# Side-chain edits in a minibinder for a Thermoprotei DNA polymerase beta domain protein

This site mixes nonpolar helical surfaces with acidic side chains, so a binder must cover greasy patches without leaving nearby charges buried and unpaired. The target is a DNA polymerase beta domain protein region from Thermoprotei, and the binder is a 68-residue helical miniprotein.

Target sequence: MPTLVDLLLDVKRIRDRILNNIDYYLSRIKDVVLRLDPNAELMLIGSYVRGNFRPDSDVDVLIISDVYGDDPHKYVELVMSIIKEVGDDALLVFEFHVISRETYSEWYSKFIDIYRII

Starting binder: MDKEEFKRVVKDVASKMGMTVTDEEIDFIRDEMGEEYLKNKLPESYETFVLRIMMKVAVILKLREAKQ

A model of the two together, with the target as the first chain:
């Protein structure tokens, strides 16, 4: 039976490998999303782009899609397609947020101060 | 999404990720996630928030199972 410390060290090792190759992962994620919705747009938001990323921080990926946005069923469908491409270990690093263009327009001016287009 | 449909979706996602969850586990997590949802500032439904967390938890539990 592995200890909690052993599990946390395994999680850290996997996270570090993904973070050290983050551009590769972001590129593959973008490819999957755009294949499923060519009109989608992807952004990095949160602590990763703000510059206060901690070792236990998630990399927040905002996905703007009228096909997949604002619907729990479609959210699951999209995320499952992503992890099929890049592996489910990616969920130890990336946090996916999927919204419609309308929700982005209403939300953007009020809530996101710093972002990076992927 | 009503409560029973939500439970079916959570169970389906968990199964696809190689784990099983009970109705009681889903209810417990849903009850406990309410306070964390209020801290979440992103424009997502409560159902989407819970599903996102459950998928992350499923990955961690899969790693623990693989170590046995």
């Amino acid at each position: 039976m592995p200890t909690l410390v052993d599990l946390l060290l395994d999680v850290k090792r996997i996270r570090d490998r993904i973070l050290n190759n983050i551009d590769y992962y972001l590129s593959r994620i973008k490819d999957v999303v755009l294949r499923l919705d060519p009109n989608a747009e992807l952004m990095l938001i949160g602590s990763y782009v703000r510059g206060n990323f901690r070792p236990d921080s998630d990399v927040d990926v905002l996905i703007i899609s009228d096909v997949y946005g604002d619907d729990p069923h479609k959210y699951v469908e999209l995320v499952m397609s992503i992890i099929k491409e890049v592996g489910d270990d990616a969920l130890l690093v990336f946090e996916f947020h999927v919204i419609s263009r309308e929700t982005y327009s209403e939300w953007y001016s009020k809530f996101i101060d710093i972002y990076r287009i992927i | 999404m009503d409560k029973e449909e939500f439970k079916r979706v959570v169970k389906d996602v968990a199964s696809k990720m190689g784990m099983t969850v009970t109705d009681e586990e889903i209810d417990f997590i849903r009850d406990e996630m309410g306070e964390e949802y209020l801290k979440n500032k992103l424009p997502e439904s409560y159902e989407t928030f819970v599903l996102r967390i459950m998928m992350k938890v499923a990955v961690i539990l899969k790693l623990r199972e693989a170590k046995q």

All structures and outcomes here are computed, with each mutant judged at its modelled interface and nothing measured. Each mutant is built from and compared with the working design, the best so far, initially the starting binder.

## K41D + S45D + V59L

Q: With K41D + S45D + V59L, would the modelled complex be more or less stable?

A: Far less stable. Beforehand, binder Val59 in helix 3 rests against target Asp88, Leu91 and Leu92, while binder loop residues Lys41 and Ser45 only graze the surface. The mutant cannot be placed reliably, so contacts identify no culprit.

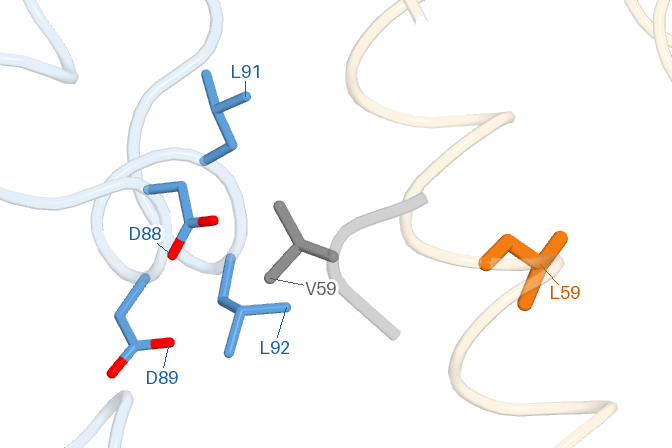
V59L overlaid on the earlier pose, with the old side chain gray, the new one orange and target Asp88, Leu91 and Leu92 blue. Only one of the repeated predictions is pictured each time, with dashes for its possible hydrogen bonds; the discussion ignores those that don't recur across predictions.

## E5L + R64K + K67L

Q: Is any binding benefit predicted from E5L + R64K + K67L?

A: No benefit, no harm, so the working design stays. Binder position 5 loses its hydrogen bond to target His73, position 64 still meets target Leu7, and position 67 trades a salt bridge for packing. Binder Met17 also leaves target Met80. Gains and losses may cancel.

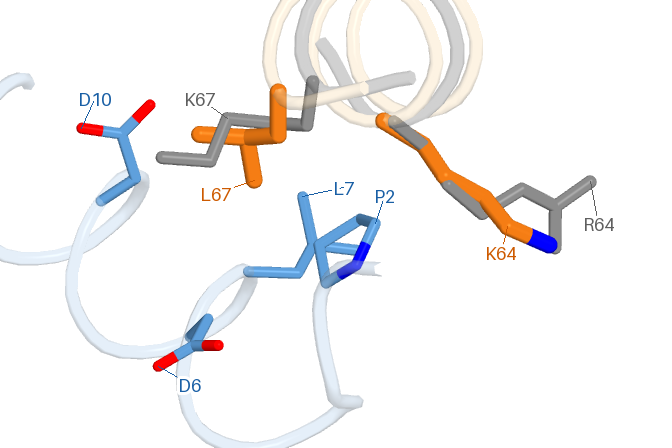
K67L and R64K with target Pro2, Asp6, Leu7 and Asp10.

## K67L

Q: In what direction, if any, would K67L alone move predicted binding?

A: Upward, and the edit is kept. At the end of helix 3, binder Lys67 pairs with target Asp10. Leucine gives that up, keeps target Pro2 and adds Asp6 and Leu7. Covering nonpolar surface probably outweighs a salt bridge that competes with water.

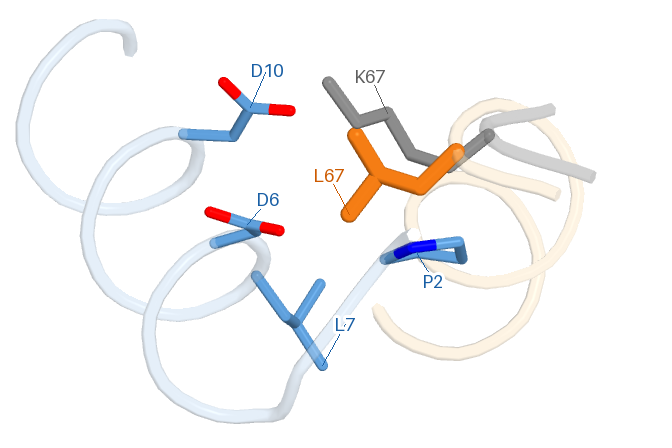
K67L with target Pro2, Asp6, Leu7 and Asp10.

## T48K

Q: Might the T48K mutant be expected to bind more poorly?

A: Yes, far poorer binding is expected. Binder Thr48 in helix 3 lies against target Tyr75. The mutant has no dependable pose, but a long, charged lysine may fit badly beside that ring.

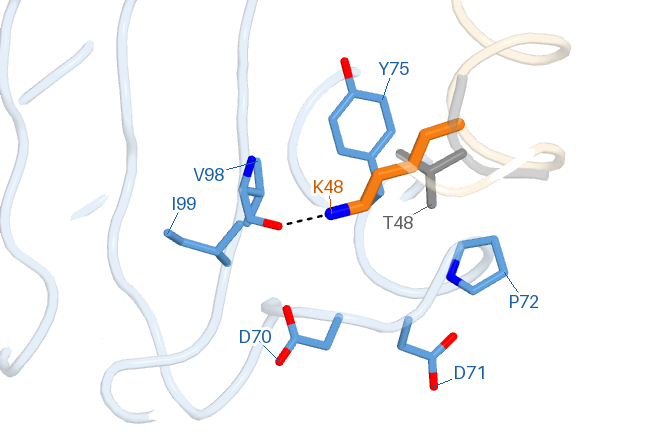
T48K with target Pro72, Tyr75 and Ile99.

## K56I

Q: What does K56I do to predicted binding?

A: It impairs it severely. Binder Lys56 in helix 3 forms a salt bridge with target Asp58, which isoleucine cannot do. The mutant's placement is uncertain, and charge need not be the cause: branching close to the backbone may suit this helical position poorly.

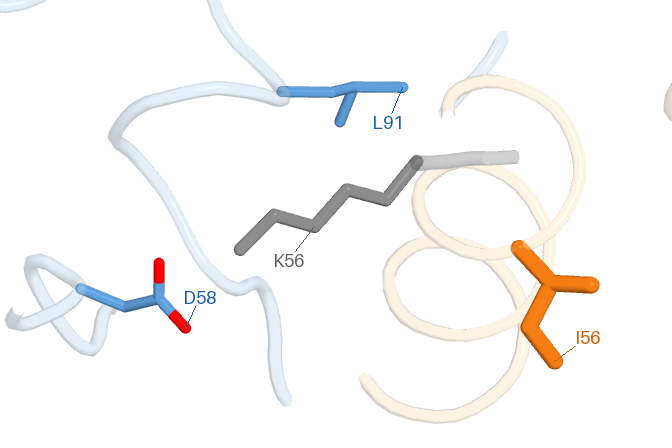
K56I overlaid on the earlier pose, with target Asp58 and Leu91.

## E44L

Q: If E44L went into the binder, would the modelled complex be more or less stable?

A: Less stable. Binder Glu44, in a loop, only brushes target His97, and the mutant finds no convincing pose. Such slight contact does not explain the loss.

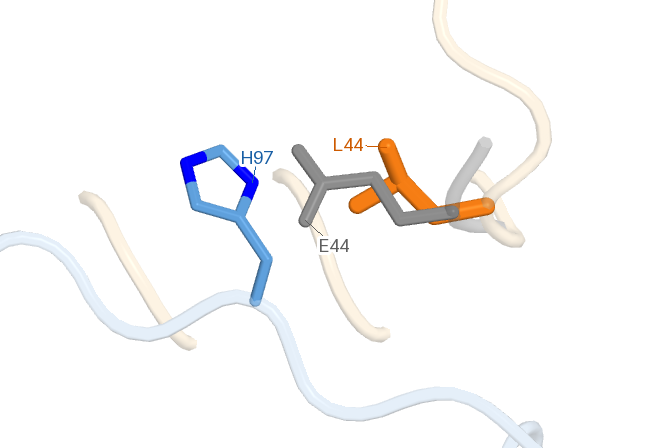
E44L with target His97.

## K41E + E47D + L67M

Q: Is any binding benefit predicted from K41E + E47D + L67M?

A: None; the combination is a large liability. Beforehand, binder Lys41 makes a backbone hydrogen bond to target Trp107, binder Glu47 meets target Pro72, and binder Leu67 covers target Pro2, Asp6 and Leu7. Without a trustworthy mutant pose, the charge reversal, shorter acid and more flexible methionine all remain suspects.

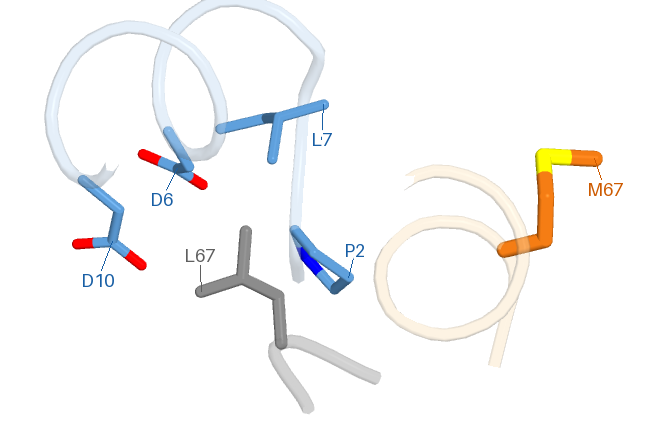
L67M overlaid on the earlier pose, with target Pro2, Asp6 and Leu7.

## L42V + P43E + I60T

Q: Which way, if any, would L42V + P43E + I60T move predicted binding?

A: Sharply downward. The binder's loop residues Leu42 and Pro43 together cover target His97, Thr103 and Trp107, while its Ile60 skims target Leu7 and Leu92. The mutant's pose is unresolved; reduced nonpolar surface or a looser loop could contribute.

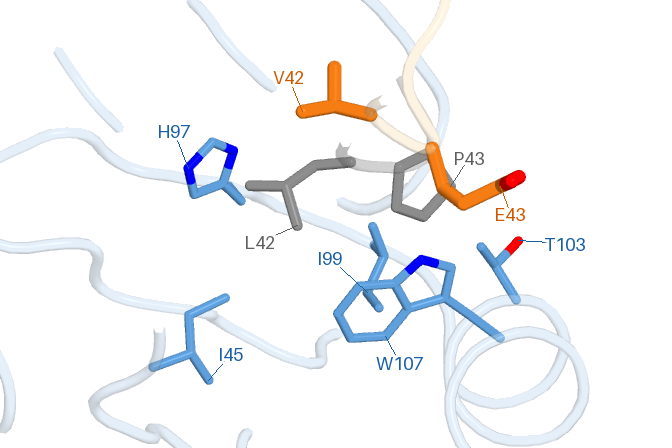
P43E and L42V with target His97, Thr103 and Trp107.

## M1I + L51I + L67I

Q: Might M1I + L51I + L67I be expected to weaken binding?

A: Yes, poorer binding is expected. Binder Met1 touches target Pro72 and His73, binder Leu51 meets target Val76, and binder Leu67 sits by target Leu7. No reliable pose emerges. All the replacements remain nonpolar, suggesting that shape or helix preference matters.

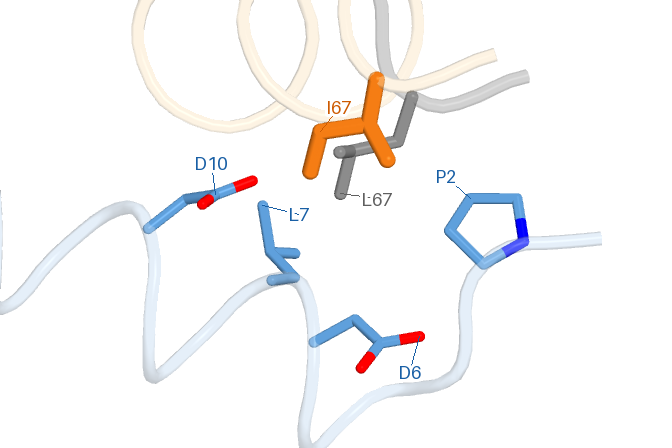
L67I with target Pro2, Asp6 and Leu7.

## M1F

Q: What does M1F do to predicted binding?

A: It impairs it. At the binder's N-terminus, phenylalanine keeps methionine's contacts with target Pro72 and His73. Binder Leu51 gains target Pro72, but binder Leu42 and Pro43 lose target Trp107 and Thr103, respectively. The ring may shift the binder at that loop's expense.

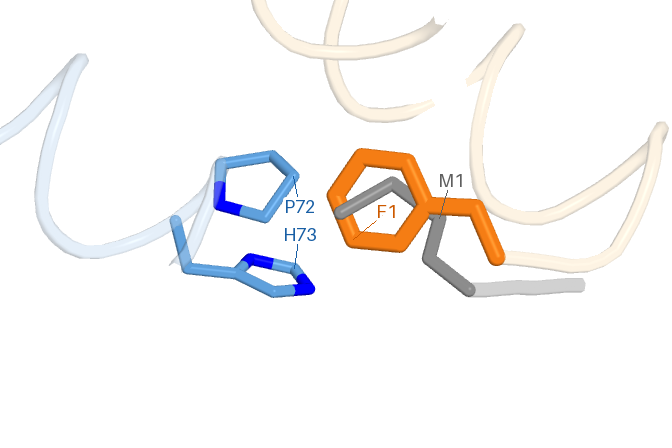
M1F with target Pro72 and His73.

## M55W

Q: With M55W, would the modelled complex be more or less stable?

A: Far less stable. Binder Met55, midway along helix 3, nestles against target Tyr75 and Val79. The mutant cannot be positioned with confidence; rigid tryptophan is plausibly too bulky here.

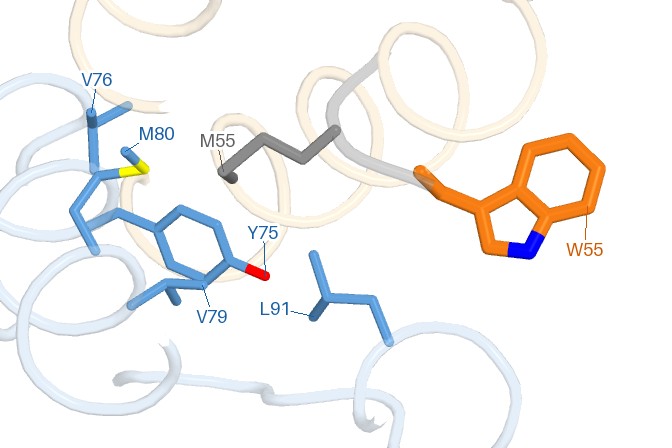
M55W overlaid on the earlier pose, with target Tyr75, Val76 and Val79.

## E32M

Q: Is there any binding benefit from E32M?

A: Yes, a large predicted benefit, and E32M joins K67L in the working design. Binder Glu32 in helix 2 has no lasting target contact, whereas methionine reaches target Leu7, Leu8 and Val11. Binder Glu24, Glu25 and Phe28 also gain target Leu4.

Meanwhile, binder Met1 leaves target Pro72 and His73, and binder Glu5 loses its hydrogen bond to that histidine. Bringing helix 2 onto a nonpolar patch apparently more than compensates.

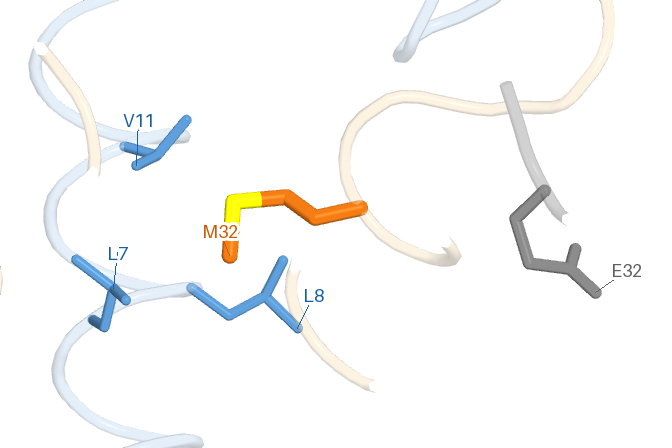
E32M with target Leu7, Leu8 and Val11, the old binder overlaid on the new pose.

## Y37K + N40K + R64L

Q: In what direction, if any, would Y37K + N40K + R64L move predicted binding?

A: Upward, and all three edits are kept. Binder loop residue Tyr37 lies against target Asp58 and Glu95. Lysine instead forms a salt bridge with target Asp58 and a hydrogen bond to the target's Asp56 backbone, though it approaches the like-charged target Arg15. Binder position 40 still lacks a steady partner, and position 64 retains target Leu7.

Elsewhere, binder Ile60 gains target Leu7, binder Lys62 pairs with target Asp89, and binder Glu24 leaves target Leu4. Binder Leu42 exchanges packing against target His97 for a backbone hydrogen bond to target Trp107. Better charge pairing may help, but no edit earns the credit alone.

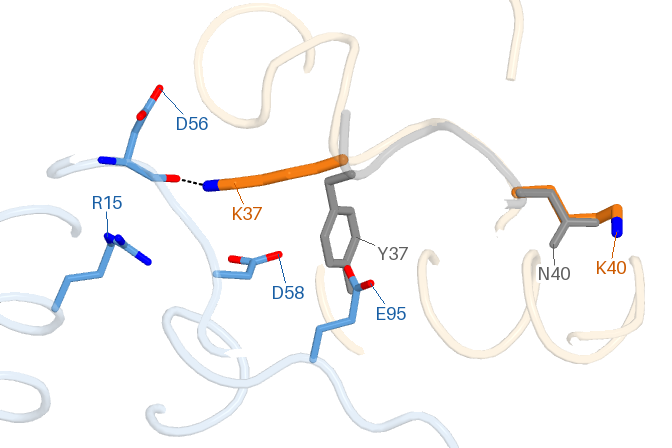
Y37K and N40K with target Arg15, Asp56, Asp58 and Glu95.

## F28P

Q: Might the F28P mutant be expected to bind more poorly?

A: Yes, weaker binding is expected. Binder Phe28 covers target Leu4 and Leu8; proline keeps only Leu4, and binder Met32 loses target Val11. Binder Lys37 also shifts from target Asp56 and Arg15 to pair with target Glu95. Proline probably both reduces packing and distorts helix 2.

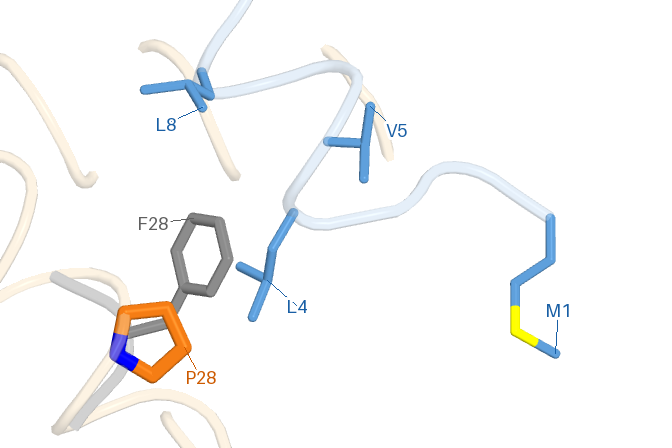
F28P with target Leu4, Val5 and Leu8.

## K56L

Q: What does K56L do to predicted binding?

A: It leaves it about unchanged, so binder Lys56 stays. Leucine replaces the salt bridge to target Asp58 with packing against target Leu91 and Leu92, while binder Leu42 loses its hydrogen bond to target Trp107. Leucine suits helices better than isoleucine, which may explain the contrast with K56I, although the working design has also changed.

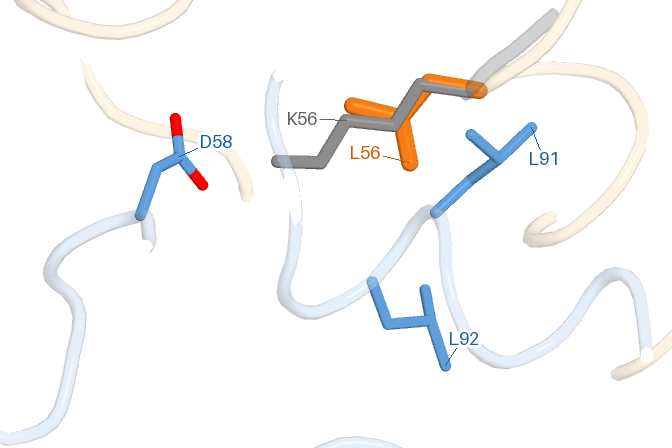
K56L with target Asp58, Leu91 and Leu92.

## F28R + E47Q + M55F

Q: With F28R + E47Q + M55F, would the modelled complex be more or less stable?

A: Far less stable. Binder position 28 loses target Leu4 and Leu8, position 47 keeps target Pro72, and position 55 adds target Met80 and Leu91. Binder Leu42 loses its hydrogen bond to target Trp107. A charge facing leucines or crowding by the new ring could be responsible.

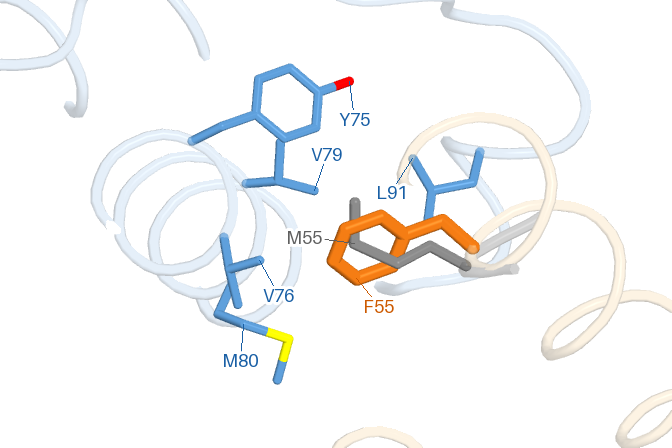
M55F with target Tyr75, Val79, Met80 and Leu91.

## L51F

Q: Is any binding benefit predicted from L51F?

A: Neither benefit nor harm, so binder Leu51 stays in helix 3. Phenylalanine keeps target Pro72 and Val76 and adds His73, to which binder Glu47 now hydrogen-bonds. The extra contacts bring no evident gain.

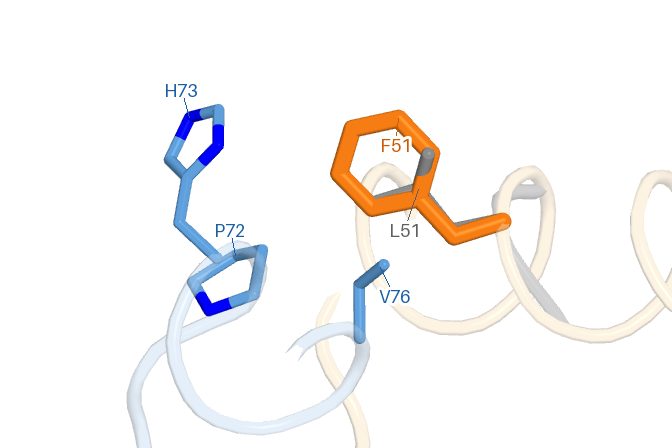
L51F with target Pro72, His73 and Val76.

## What this target wants from a binder

The best design carries E32M + Y37K + N40K + R64L + K67L. It has a confidently modelled interface and is predicted to bind far better than the start.

Final binder: MDKEEFKRVVKDVASKMGMTVTDEEIDFIRDMMGEEKLKKKLPESYETFVLRIMMKVAVILKLLEALQ

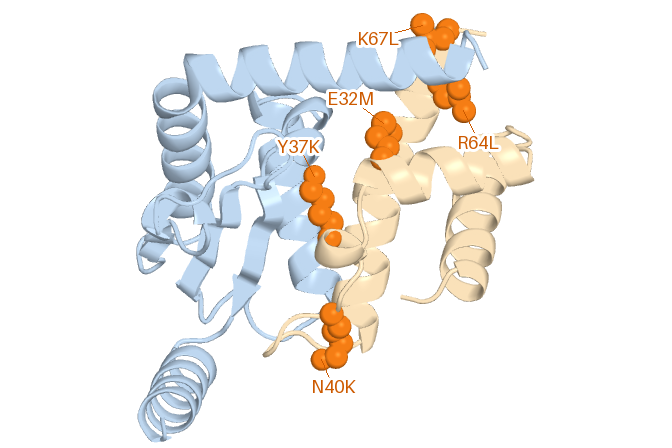
The final complex, with the target pale blue, the binder pale orange and side chains that differ from the start as orange spheres.

The predictions favor nonpolar side chains at binder positions 28, 32 and 67, covering the target patch of Leu4, Leu7, Leu8 and Val11. Along helix 3, they favor retaining binder Thr48, Met55 and Val59 against target Tyr75, Val79, Leu91 and Leu92. Binder position 51 accepts leucine or phenylalanine, and position 56 lysine or leucine.

Around this packing, the best model pairs binder Lys37 and Lys56 with target Asp58, binder Lys41 and Arg52 with target Glu95, and binder Lys62 with target Asp88 and Asp89. Binder Leu42 and Pro43 meet target Trp107.

In the binder, the predictions disfavor phenylalanine at 1, proline at 28, leucine at 44, lysine at 48, tryptophan at 55 and isoleucine at 56. New acids in the binder's 41–45 loop also warrant caution, though they appear only alongside other edits.